Q: The target is ribosomal-protein-serine acetyltransferase from Desmospora: MEKRQVTPMLILQGDPEIVLILFQLKDAPSLYHLINSSRNHLEPWLPWIREIHSLQAVEGYITRSLFDFSKGRQLHFGIWHQARLTGSVTVERIDTNSRIAELGYWLAPAYTGKGWMKRSVSQVIQYLFERHNINRVEIRCETDNKASNQVAQRLGFQLEGTLRQGAWKDGRFVDLHLYSLLRCHWKSPVDHCFTQINPPTLRT

The starting binder is a nanobody, numbered sequentially along its chain: EVQLVESGGGLVQAGGSLRLSCVASGISLGDNMLAWYRQPPGNERDWVATIIVDVKNYADSVKGRFTVSRDNAKNTLYLQMNSLEPEDTATYYCWDRDNDIWGQGTLVTVSS

A: All structures and binding effects here come from computation rather than measurement.

Q: Could W95D, in CDR3, cost the binder some of its predicted grip?

A: Yes, the modelled grip loosens, so the starting design remains the current lead. W95 rests against target A83 and R84, whereas the mutant has no reliable pose. A small, charged aspartate probably cannot replace that broad ring surface, even with an arginine nearby.

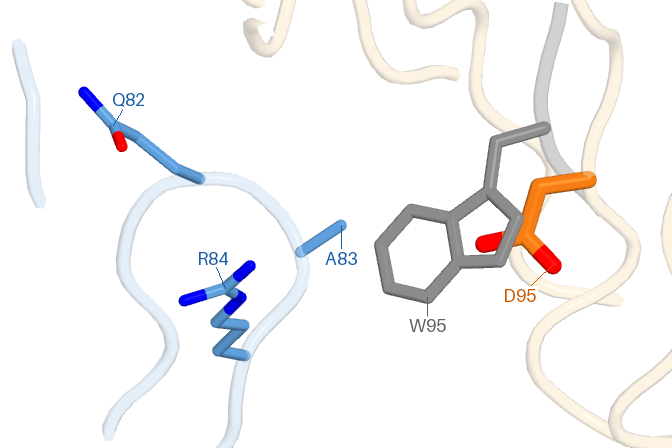
W95D near target Q82, A83 and R84, with the old side chain gray, the new one orange and target residues blue. Each close-up shows one of several predicted models, with close polar atoms joined by dashes; only those that persist from model to model count as bonds in the text.

Q: Claim: N57L, in CDR2, makes a better predicted binder than the current lead. Agree or disagree?

A: Agree, it is predicted to bind far better and becomes the current lead. Asparagine hydrogen-bonds to the backbone of target P16; leucine instead packs against V19 on a target strand. Covering that nonpolar side chain seems worth more than a hydrogen bond that water could also supply.

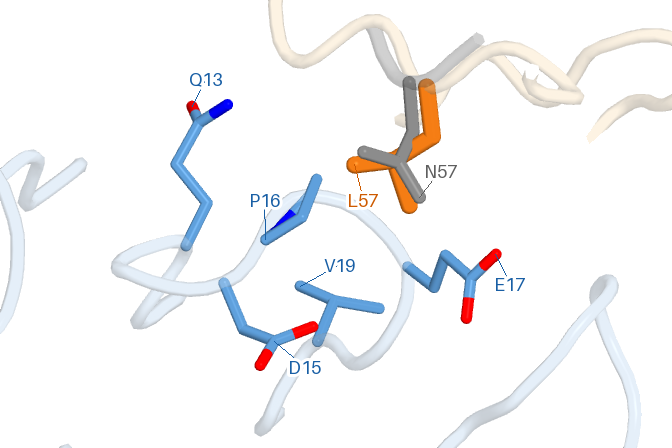
N57L with target Q13, D15, P16, E17 and V19.

Q: Is modelled complex formation favoured or disfavoured by R97K/D98S, in CDR3?

A: Strongly disfavoured. Binder R97 forms a salt bridge with target D27, hydrogen-bonds to S30 and lies against W80 and A83. Lysine keeps only the S30 and W80 contacts. At binder position 98, serine still touches target K26 but loses aspartate's salt bridge to it, while binder N32 gains a hydrogen bond to K26. The lost charge pairing is a likely cause, though either replacement could be responsible.

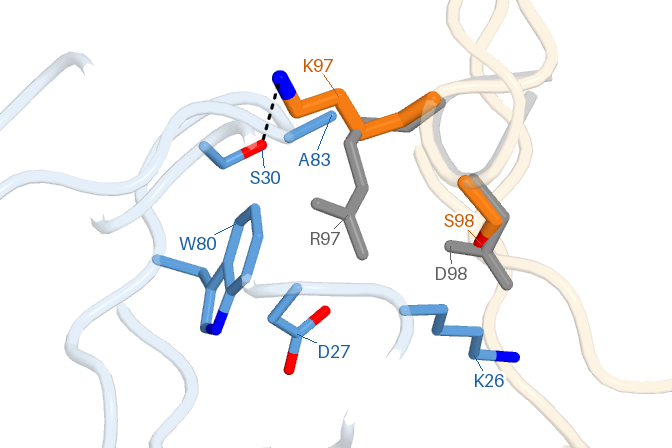
R97K/D98S with target K26, D27, S30, W80 and A83.

Q: Is predicted binding preserved with Y58F, in CDR2?

A: Yes, essentially preserved, and the current lead stays. Neither ring makes steady contact with the target, so removing the hydroxyl presumably changes little.

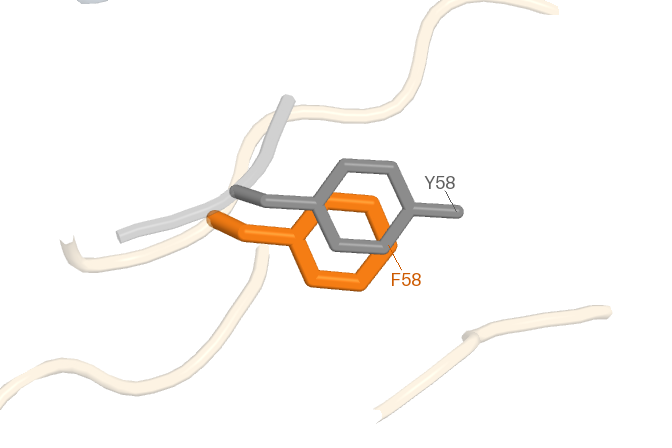
Y58F, with no target residue close enough to draw.

Q: Could R97N weaken the modelled hold on the target?

A: Yes, severely. Asparagine hydrogen-bonds to the backbone of target A83 but gives up arginine's contacts with D27, S30 and W80. Binder V53 also loses its packing against target I197. This replacement stands alone, so R97 itself matters, probably because it combines reach, positive charge and a flat group that packs well.

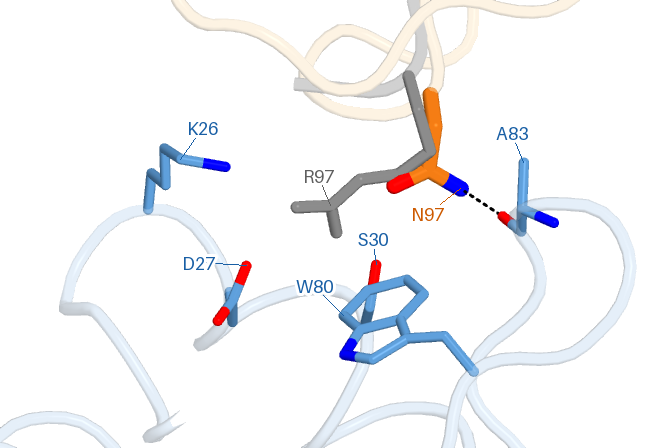
R97N with target K26, D27, S30, W80 and A83.

Q: Suppose D31N/V53A is predicted to outperform the current lead. Is that so?

A: It is: computed binding improves, and both replacements carry forward. In CDR1, D31 only grazes target K26, and asparagine grazes M9 and K26. In CDR2, valine packs against target I197, whereas alanine just brushes M9 and I11. These light contacts do not explain the gain, and neither replacement can be credited alone.

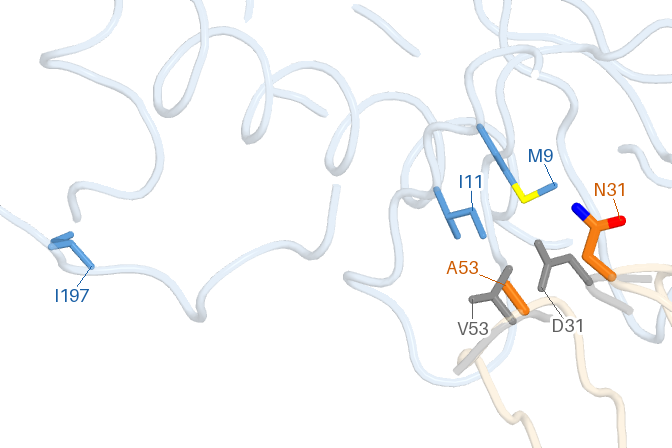
D31N/V53A with target M9, I11 and I197.

Q: Does L57F/D98Y favour or disfavour the predicted complex?

A: It disfavours it heavily. Phenylalanine keeps leucine's contact with target V19 and extends to Q13 and P16. Tyrosine lies against target K26 and D27, without aspartate's salt bridge. Binder N32 gains a hydrogen bond to K26, while binder Y37 loses one to target R84. The extra ring contacts apparently cannot offset the lost polar ones, but phenylalanine's own effect is unresolved.

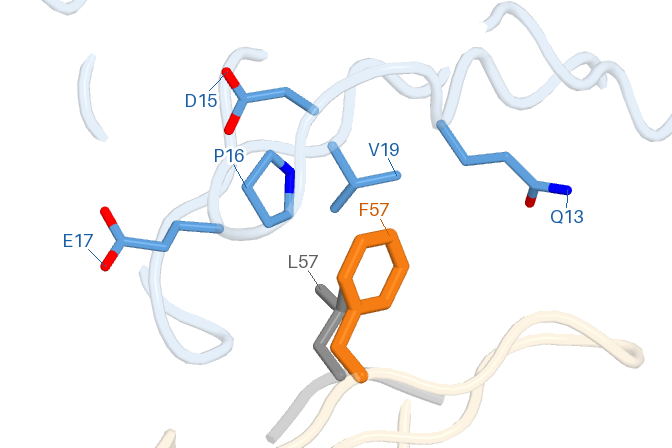
L57F with target Q13, D15, P16, E17 and V19.

Q: Does modelled binding survive N32D/V55E?

A: No, it falls sharply, and the mutant has no dependable pose. In the current lead, N32 in CDR1 lightly touches target K26, and V55 in CDR2 packs against I11 and Q13. Putting glutamate's charge against nonpolar I11 may be costly, though N32D could also contribute.

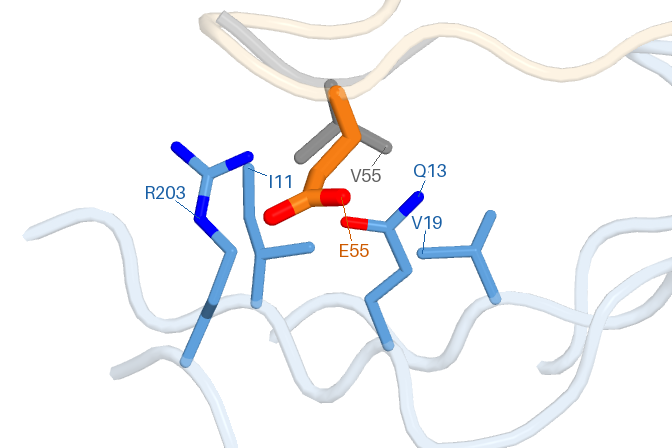
V55E laid onto the earlier design's pose, with target I11, Q13, V19 and R203.

Q: Might R97L/D98R loosen the predicted grip?

A: Yes, greatly, and no convincing pose emerges. The original pair complements the target's helix, R97 with target D27 and D98 with target K26. Leucine cannot form a salt bridge, and arginine at 98 would bring positive charge toward K26, which plausibly undoes the match.

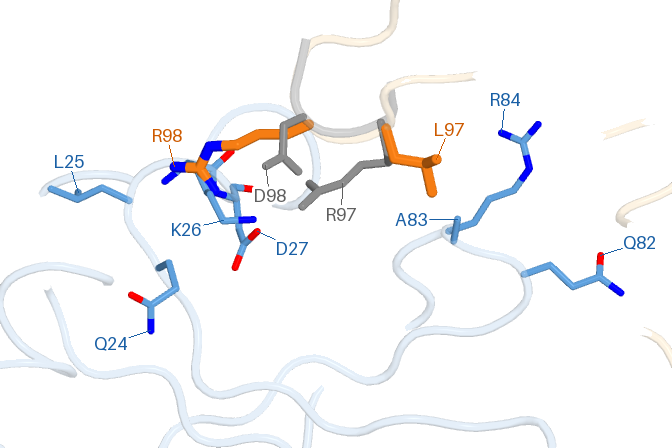
R97L/D98R laid onto the earlier design's pose, with target residues including K26, D27, A83 and R84.

Q: Claim: I52V, in CDR2, beats the current lead in predicted binding. Agree or disagree?

A: Agree, modelled binding improves, and this mutant becomes the current lead. Both side chains pack against I21 on a target strand, so the contacts do not show why. Valine, one carbon smaller, may fit more comfortably while staying nonpolar.

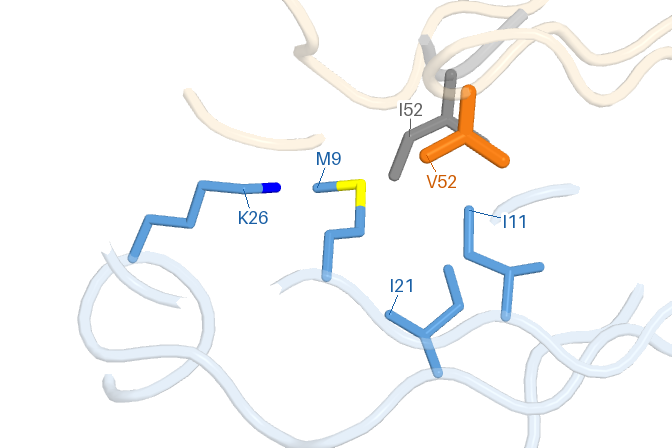
I52V with target M9, I11, I21 and K26.

Q: Is computed complex formation helped or hindered by D54G/Y58H, in CDR2?

A: Neither; it is about the same, and the pair is not kept. Position 54 has no steady target contact before or after, and histidine at 58 only skims target P16, as tyrosine does. Both seem peripheral.

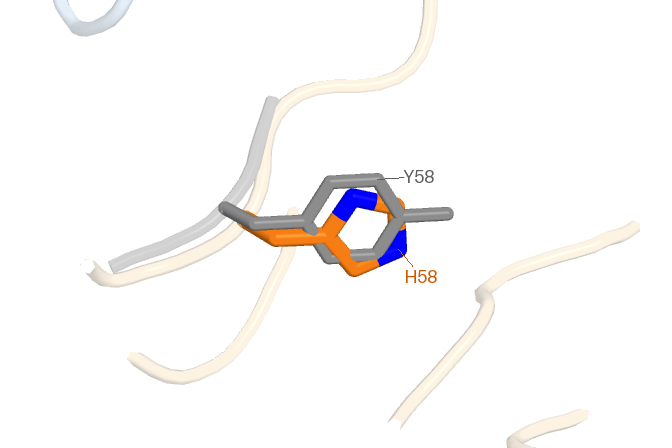
Y58H, with no target residue near enough to show.

Q: Is predicted binding maintained with L57E/R97G?

A: No, it is much reduced, with no trustworthy pose. Glutamate puts a charge where leucine covers target V19, and glycine removes the side chain that reaches target D27, S30 and W80. Given R97N, losing arginine might be enough, so glutamate's share is unknown.

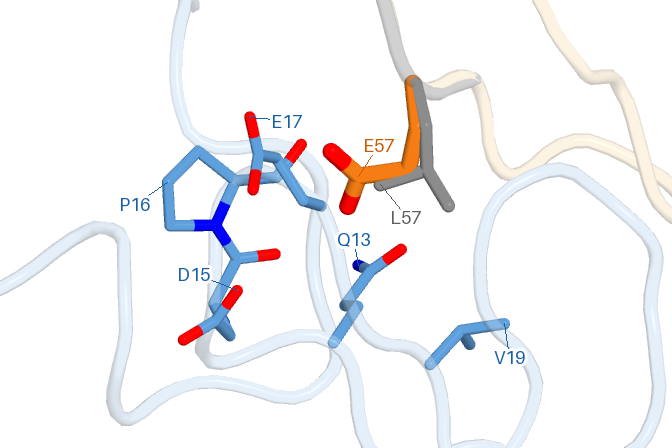
L57E laid onto the earlier design's pose, with target Q13, D15, P16, E17 and V19.

Q: Could D98L cost the binder some of its modelled hold?

A: Yes, a great deal. Aspartate packs against target K26 and forms a salt bridge with it; leucine scarcely reaches K26 or D27. The mutant avoids the like-charge approaches of binder D98 to target D27 and binder R97 to target K26, and binder N32 again hydrogen-bonds to K26. Those gains apparently cannot replace the salt bridge, a reading that also fits the mutants with serine, tyrosine or arginine here.

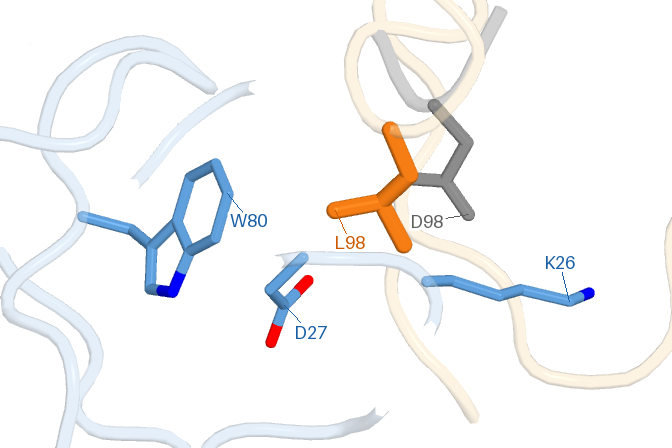
D98L with target K26, D27 and W80.

Q: Claim: V55M improves on the current lead's predicted binding. Agree or disagree?

A: Disagree; it is predicted to bind worse. Methionine packs against target I11 and Q13 just as valine does, so the contacts leave the loss unexplained. A compact, branched side chain may suit this spot better than a long, flexible one.

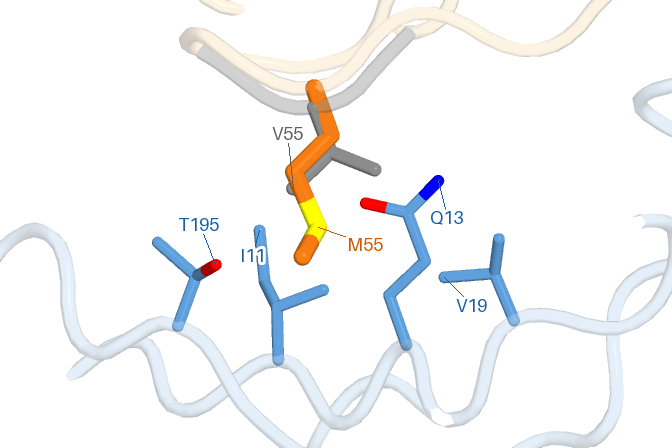
V55M with target I11, Q13, V19 and T195.

Q: Does D54G alone favour or disfavour the modelled complex?

A: Neither, and the current lead stands. Aspartate and glycine both lack steady target contact, consistent with the neutral result for D54G/Y58H.

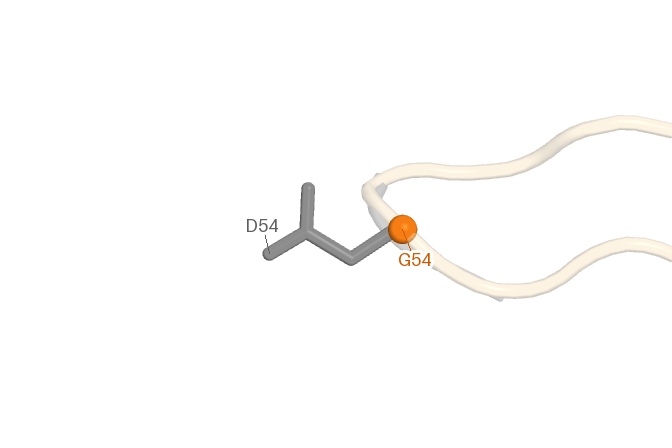
D54G, with no target residue within drawing range.

Q: Which design comes out best overall?

A: The one carrying D31N/I52V/V53A/N57L, predicted to bind far better than the start, with a confidently modelled interface: EVQLVESGGGLVQAGGSLRLSCVASGISLGNNMLAWYRQPPGNERDWVATIVADVKLYADSVKGRFTVSRDNAKNTLYLQMNSLEPEDTATYYCWDRDNDIWGQGTLVTVSS

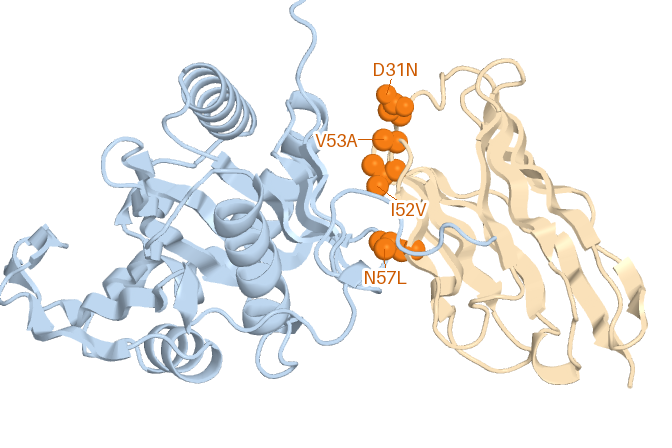
The whole final complex, target pale blue and binder pale orange, with side chains that differ from the start as orange spheres.

Q: What does this target want from a binder?

A: The predictions favour nonpolar side chains of modest size in CDR2: V52 against target I21, V55 against I11 and Q13, and L57 against V19. In CDR3, they favour W95's broad ring over target A83 and R84, R97 reaching D27, S30 and W80, and D98's negative charge beside K26.

Binder M33 also packs against target W80 and A83. From the framework, W47 rests on target Q82, and Y37 hydrogen-bonds to the Q82 backbone and to R84. These three positions are never varied, so their importance is untested.

Binder positions 54 and 58 tolerate the replacements tried, and N31 with A53 is favoured as a pair. The predictions argue against replacing R97 or D98, putting aspartate at 95, or lengthening V55 to methionine. Glutamate at 55 or 57 also looks risky, though each appears only alongside another replacement.